# Side-chain replacements in a minibinder against a Nocardia recombinase

This site asks a binder to cover exposed nonpolar side chains while accommodating the charged and polar groups beside them, on a surface made partly of helix and partly of loops. It belongs to a resolvase/invertase-type recombinase catalytic domain-containing protein from Nocardia.

Target sequence: MTLPPLCYGYLRLDLVDEDTVEAYDAALARIAFAEYQHQLAGVFHESSPQSCQLPPELVRLVAECVRAEAHMVLTIAGHLSGMGVARICVLDYIARQGRAHVVEVADAR

Starting binder, 64 residues: SRIDFSRYSFEELLELFVELHREKFEVQDRDPERARELRELQADLFSYLMRRYGKSERFRDLFF

Predicted starting complex, target first:
């Protein structure tokens, strides 16, 4: 039995209630393992992304993906949208700089 | 804009949009005048994409 590969999560704190953040972190960890056979190594929490620049927690996430050789980013649908940088550029940054692909899960709740 | 965006496919314009962003980010500290030019070109390209493809589901998913 081999250890599962690592992944990282990304969560926009401005898009969720503060008291639900731990529940979202736990749900992402469960989905990473149950559906993707990945160990969620951590979740980066973006408070309020700055206009016209790459969001600082996203930059840290990408740097960590490179350092840890993690190739999957797990987030909730919509959390990579509505920032000052166009979504297509955010996805490109994760793919090219982070060498990772994005999995977006639906927020059924 | 001096570039006639209508001569390029949607996919070519998407690639250009991303390339402009990458170059702008890379040069912004050492050549701020070039970064400004790239930012203006990217804004012109965005305006064209909105006019031509703004109701496209694919465009909206990629940009919004």
């Amino acid at each position: 039995m081999t250890l599962p590969p690592l992944c990282y999560g990304y969560l926009r704190l401005d898009l969720v209630d503060e008291d639900t953040v731990e529940a979202y972190d736990a749900a992402l960890a469960r989905i990473a393992f149950a559906e993707y056979q990945h160990q969620l190594a951590g979740v980066f929490h973006e408070s309020s992304p700055q206009s016209c620049q790459l969001p600082p927690e996203l930059v840290r996430l990408v740097a960590e993906c490179v350092r840890a050789e993690a190739h999957m980013v797990l987030t909730i649908a919509g959390h990579l949208s509505g920032m000052g940088v166009a979504r297509i550029c955010v996805l490109d940054y994760i793919a090219r700089q982070g060498r990772a692909h994005v999995v977006e899960v639906a927020d059924a709740r | 804009s001096r570039i006639d965006f209508s001569r390029y496919s949607f996919e070519e314009l998407l690639e250009l949009f991303v390339e402009l962003h990458r170059e702008k980010f890379e040069v912004q500290d050492r050549d701020p005048e070039r970064a400004r030019e790239l930012r203006e070109l990217q804004a012109d390209l965005f305006s064209y994409l909105m006019r031509r493809y703004g109701k496209s589901e694919r465009f909206r998913d990629l940009f919004f």

The target's helix presents nonpolar I88 and C89 alongside charged R87, D92 and R96, and its loops supply C52, Q53, L54, S81, V85 and A86. The binder meets this surface with helix 1, the end of helix 3 and its last residue.

All structures here are computer models, and the effects on binding are predicted from them, not measured. Each variant is built on and compared with the reference, meaning the best design so far.

## V18L and L62K

Combining V18L in helix 1 with L62K in helix 3 is predicted to destabilize the complex. In the reference, V18 rests against target I88 and D92, while L62 both touches I88 and forms a backbone-to-backbone hydrogen bond with it. The variant cannot be placed reliably on the target, and the effects of its two replacements cannot be separated. Neither is kept.

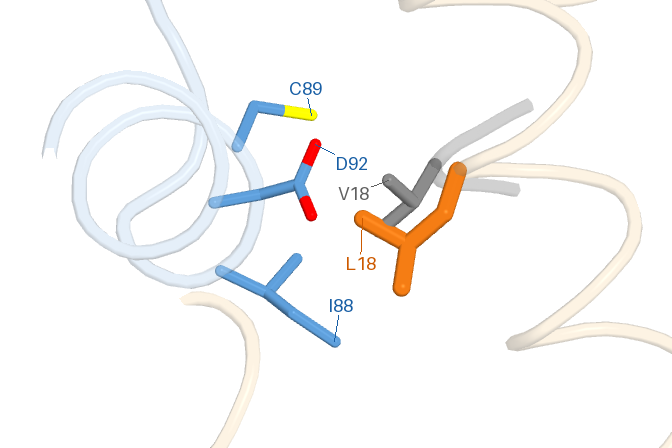
V18L, with the old side chain in gray, the new one in orange and target I88, C89 and D92 in blue. Throughout, dashed lines are the polar contacts of just the one model drawn; the text follows the consensus of the predictions, so the two can differ.

## F63W

F63W, in helix 3, underperforms in silico and is discarded. The phenylalanine lies against target A86 and I88, whereas tryptophan yields no dependable bound model. Its larger ring system may fit poorly here, despite also being aromatic.

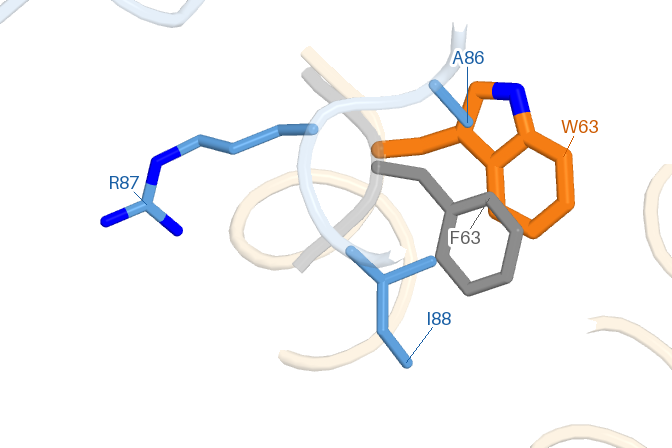
F63W beside target A86, R87 and I88.

## F63E

Glutamate at the same position, F63E, is predicted to destabilize the complex, so F63 stays. The variant's placement is uncertain, but a carboxylate, which is costly to remove from water, is probably a poor cover for target A86 and I88.

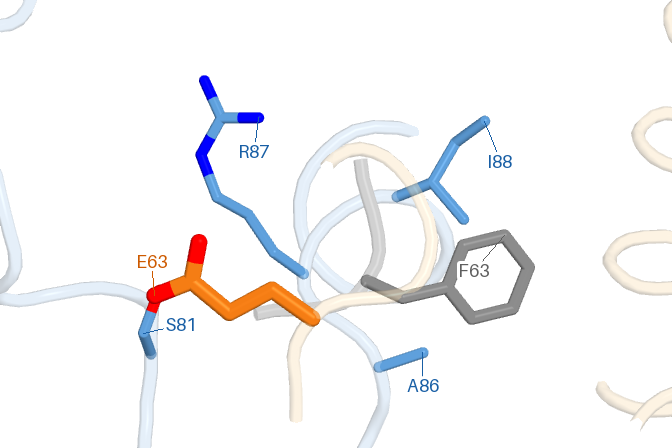
F63E with target S81, A86, R87 and I88.

## F25A

The helix 1 replacement F25A performs about as well as the reference in silico and is not adopted. Phenylalanine leans on target L54, while alanine makes no lasting contact with the target. The ring apparently brings little net benefit, even though it sits at the interface.

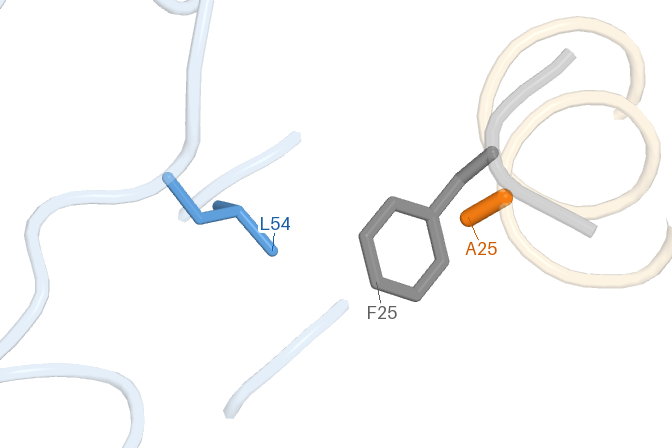
F25A next to target L54.

## V18M

V18M leaves predicted stability about the same, and the reference keeps valine. Methionine contacts target I88 and D92 just as valine does, which suggests room for a longer, flexible side chain but no reward for the extra length.

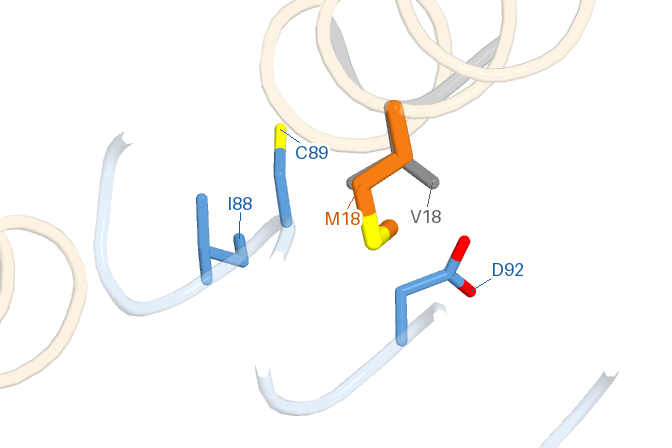
V18M with target I88, C89 and D92.

## R22G

With R22G in helix 1, the binder underperforms in silico, so arginine remains. R22 forms a salt bridge with target D92 and lies against target R96, despite their shared positive charge. The glycine variant has no reliable bound arrangement. Loss of the salt bridge could be responsible, as could glycine's tendency to loosen helices.

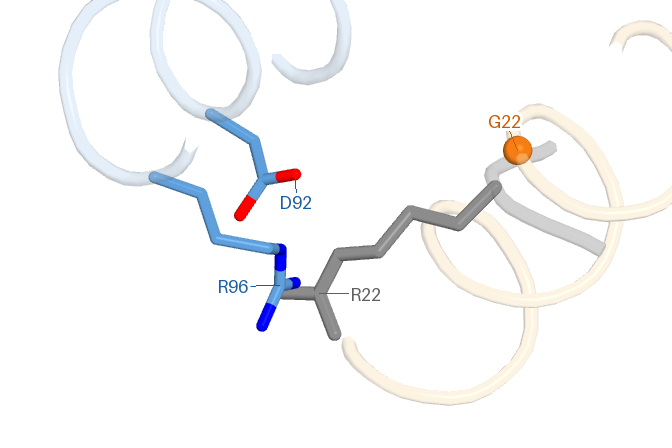
R22G opposite target D92 and R96.

## F63Q

F63Q is predicted to destabilize the complex severely and is rejected. The ring that covers target A86 and I88 gives way to a neutral amide, and no trustworthy bound model results. Alongside F63W and F63E, this suggests that both the shape and the nonpolar character of phenylalanine matter. The contacts do not explain why glutamine costs so much.

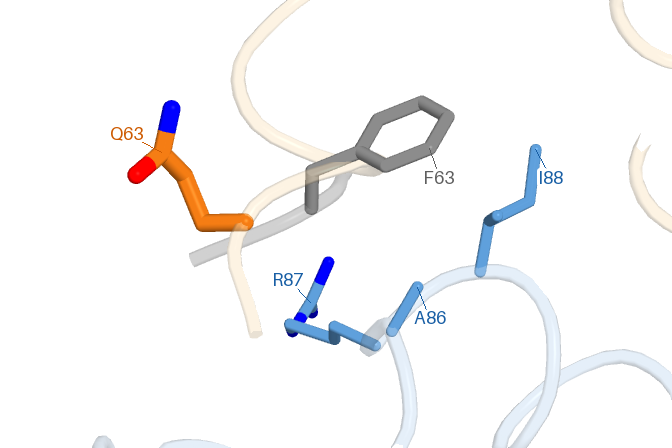
F63Q near target A86, R87 and I88.

## K24F

K24F, in helix 1, outperforms the reference in silico and is carried forward. Lysine has no consistent partner on the target, whereas phenylalanine grazes target C52. The ring may extend nonpolar coverage toward this loop, although so light a contact is an incomplete explanation.

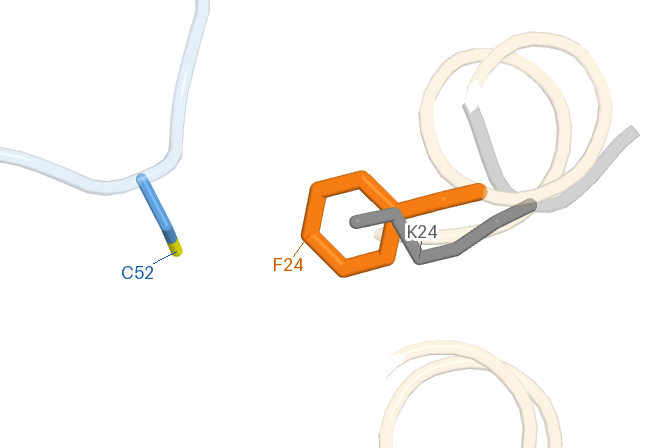
K24F beside target C52.

## Q28L

Further along helix 1, Q28L is predicted to destabilize the complex and is dropped. Glutamine just reaches target Q53, and leucine holds no steady contact with the target. Losing that touch may matter, but it is thin evidence for a cause.

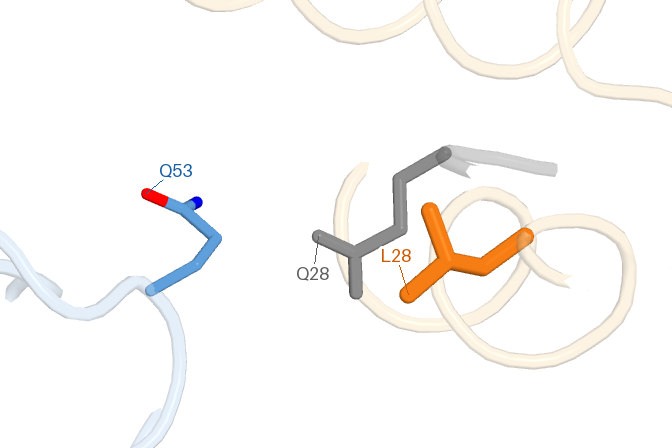
Q28L with target Q53.

## H21F and D61N

Together, H21F in helix 1 and D61N in helix 3 are predicted to stabilize the complex, and both enter the reference. H21 sits against target V85 and C89; phenylalanine keeps these partners and also reaches target L54. Residue 61 hydrogen-bonds to target R87 through its backbone both before and after. Broader nonpolar packing by F21 is a plausible cause, but neither replacement is tested alone, so neither can take the credit.

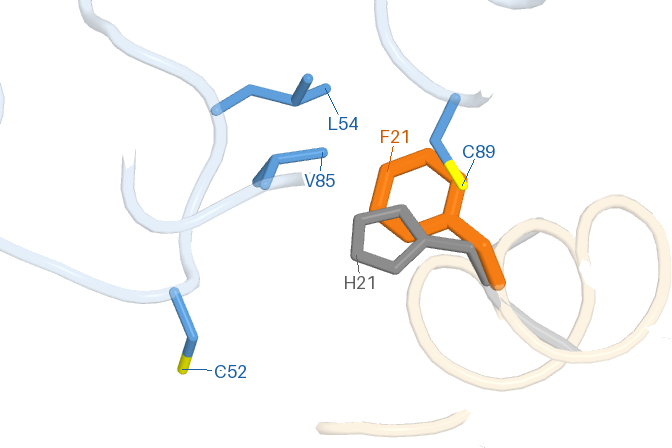
H21F among target C52, L54, V85 and C89.

## F25Q

The F25Q variant outperforms in silico and becomes the reference. Glutamine rests on target L54 as phenylalanine does, so the contacts leave the gain unexplained. Given that alanine was tolerated earlier, a large ring seems unnecessary here, and a slimmer chain with a polar tip may suit the loop better.

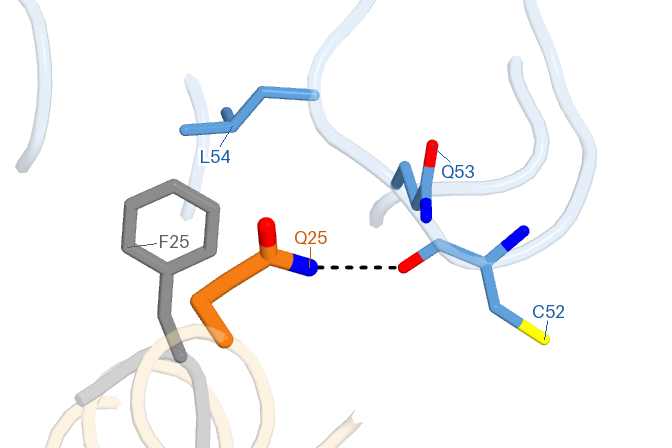
F25Q facing target C52, Q53 and L54.

## Q25T

Q25T makes no appreciable difference in silico, and Q25 is retained. The shorter threonine only brushes target L54, which again suggests that close packing from this position is dispensable.

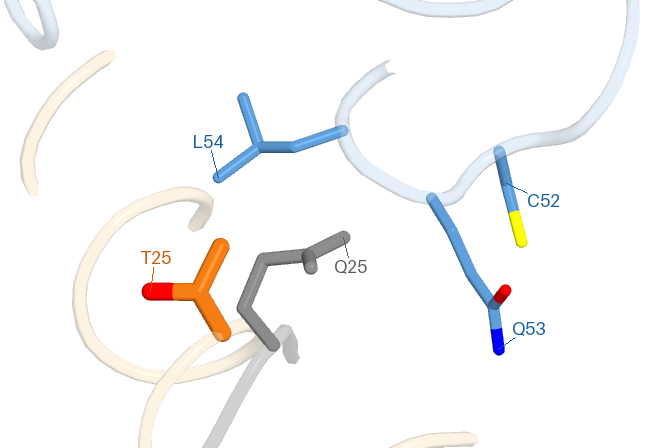
Q25T alongside target C52, Q53 and L54.

## L62K

On its own, L62K roughly matches the reference in silico and is not taken up. Lysine preserves both the backbone hydrogen bond and the packing with target I88, probably using its long hydrocarbon stem in place of leucine. This casts suspicion on V18L in the earlier pair, although the reference has changed in between.

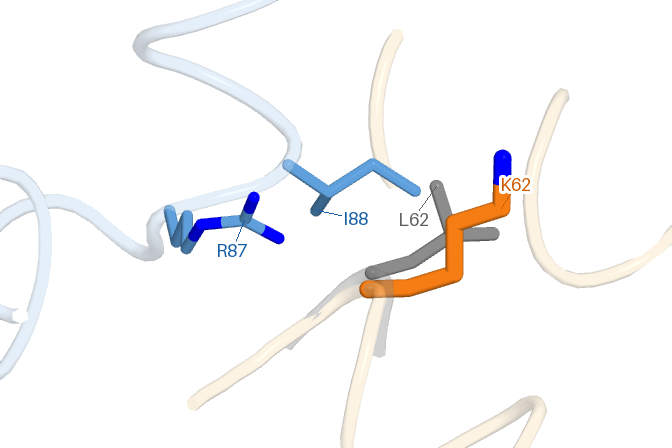
L62K with target R87 and I88.

## Q28I

Q28I is predicted to stabilize the complex and joins the reference. By this stage Q28 forms a hydrogen bond with target Q53, which isoleucine exchanges for a glancing contact. That does not account for the gain. The contrast with Q28L could reflect the different branching of the side chains or the replacements since made at binder positions 21 and 25.

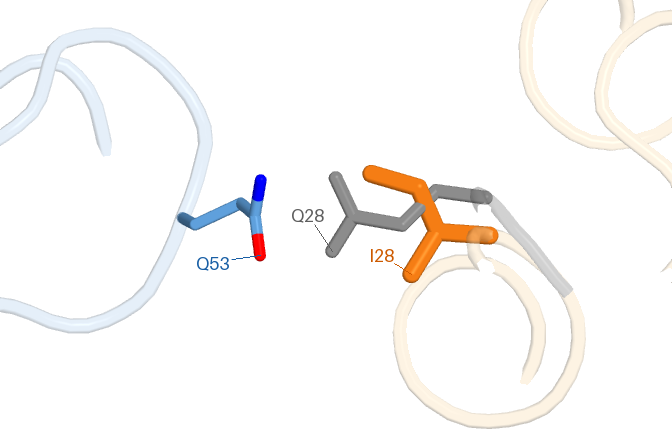
Q28I next to target Q53.

## V18Y and F64Q

The variant carrying V18Y and, in the terminal loop, F64Q underperforms in silico; both are discarded. Unlike valine, tyrosine misses target I88, lying instead against D92, Y93 and R96. Binder R22 loses its salt bridge to D92 and its contact with R96, along with the closeness of their like charges. Residue 64 keeps its backbone hydrogen bond to target S81.

Elsewhere, binder Q25 gains hydrogen bonds to the backbone of target C52 and L54 and a contact with Q53, evidently without making up the loss. Tyrosine may be crowding out R22, but a cost from F64Q cannot be excluded.

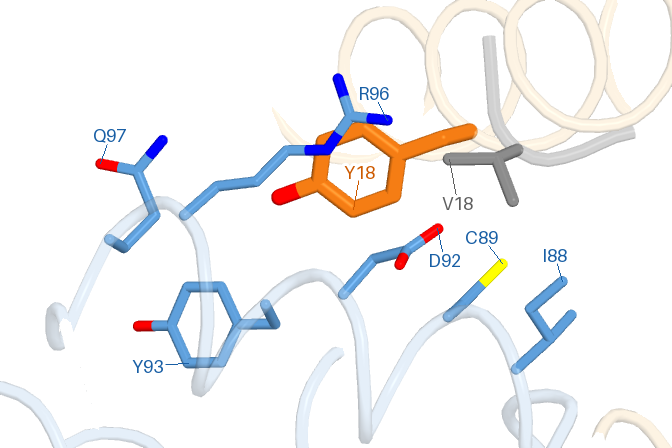
V18Y amid target I88, C89, D92, Y93, R96 and Q97.

## I28K

I28K is predicted to destabilize the complex, so isoleucine stays. Both side chains only skim target Q53, and the contacts offer no clear reason for the difference. A flexible, positively charged residue may simply suit this edge of the site less well.

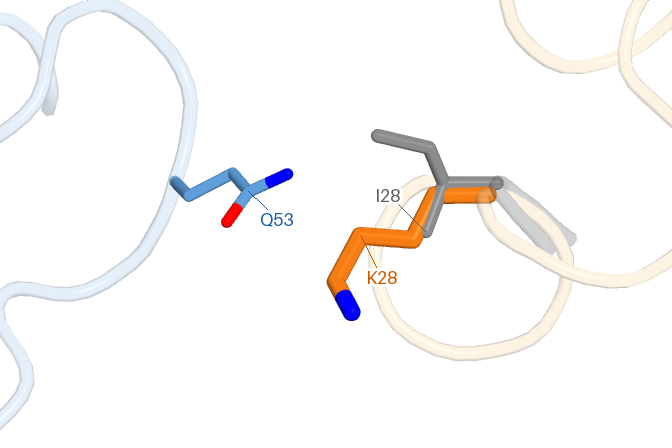
I28K near target Q53.

## Q25F and L62V

Pairing Q25F with L62V underperforms by a wide margin in silico, and neither is kept. The restored F25 touches target Q53 as well as L54. Valine at 62 still meets target I88, but the backbone hydrogen bond is gone. Reversing the favorable F25Q probably contributes, and valine's branching close to the main chain may disturb the bond's geometry. The share of each is unknown.

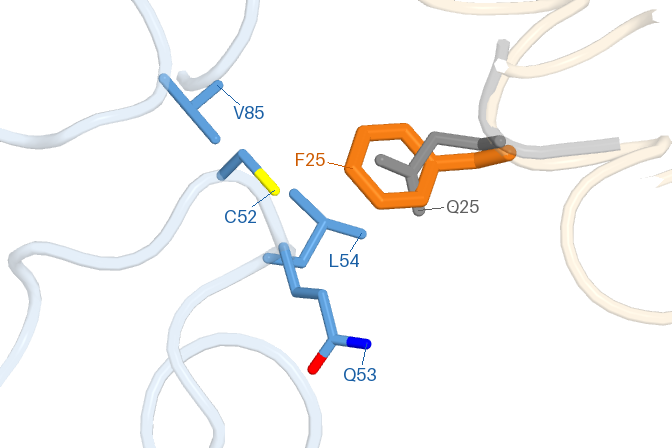
Q25F with target C52, Q53, L54 and V85.

## L62S

Serine at 62, L62S, is predicted to destabilize the complex, and leucine remains. The backbone hydrogen bond with target I88 survives, but the packing against that residue is lost. Since lysine preserves both and is tolerated, the position appears to need a side chain long enough to cover I88 in addition to the bond.

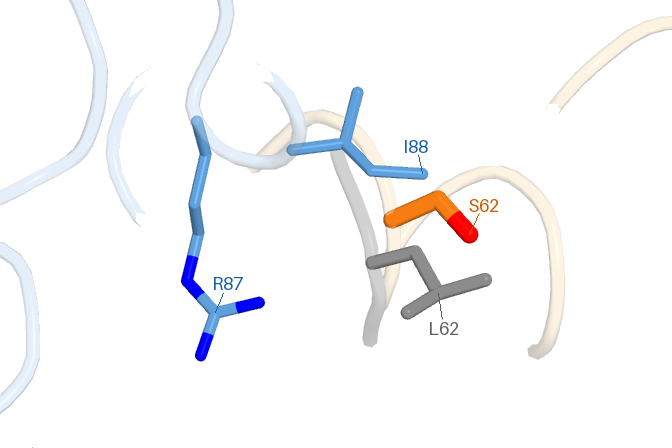
L62S beside target R87 and I88.

## F24H

F24H underperforms in silico and is not adopted. In the current reference F24 is settled against target C52, which the smaller, more polar histidine scarcely reaches. Binder Q25 gains a hydrogen bond to the backbone of C52, but the outcome suggests that nonpolar coverage is worth more here.

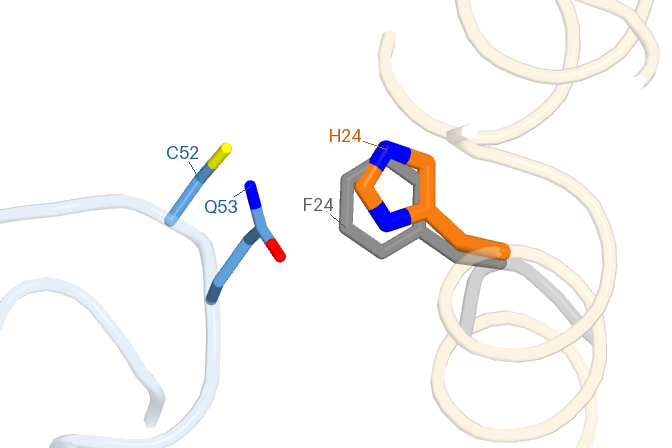
F24H with target C52 and Q53.

## The design with H21F, K24F, F25Q, Q28I and D61N

The best design overall carries these five replacements. It far outperforms the starting binder in silico, and its interface is modelled with confidence.

Final sequence: SRIDFSRYSFEELLELFVELFREFQEVIDRDPERARELRELQADLFSYLMRRYGKSERFRNLFF

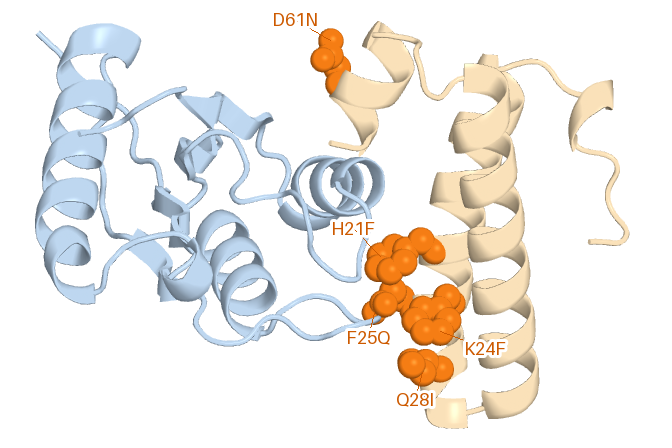
The whole final complex, with the target in pale blue, the binder in pale orange and the side chains that differ from the start as orange spheres.

## What the target asks of a binder

The predictions favor a nonpolar core around target A86, I88 and C89, supplied by binder L14, F17, V18, L62 and F63, although L14 and F17 are never varied. Position 63 prefers phenylalanine to tryptophan, glutamate and especially glutamine. Position 62 does best with leucine or lysine, which cover I88 and keep the backbone hydrogen bond. Position 18 accepts valine or methionine, and R22 is worth preserving opposite target D92. Binder residues 61 and 64 add backbone hydrogen bonds to target R87 and S81.

Toward the target loop from C52 to L54, the models favor phenylalanine at binder position 24 and, in company with N61, at 21. They prefer glutamine or threonine at 25, and isoleucine at 28 for reasons the contacts do not reveal.

The predictions also argue against glycine at 22, histidine at 24, leucine or lysine at 28 and serine at 62. Leucine or tyrosine at 18, valine at 62 and glutamine at 64 are suspect, but appear only in pairs. New hydrogen bonds at the rim are not predicted to compensate when established packing is lost.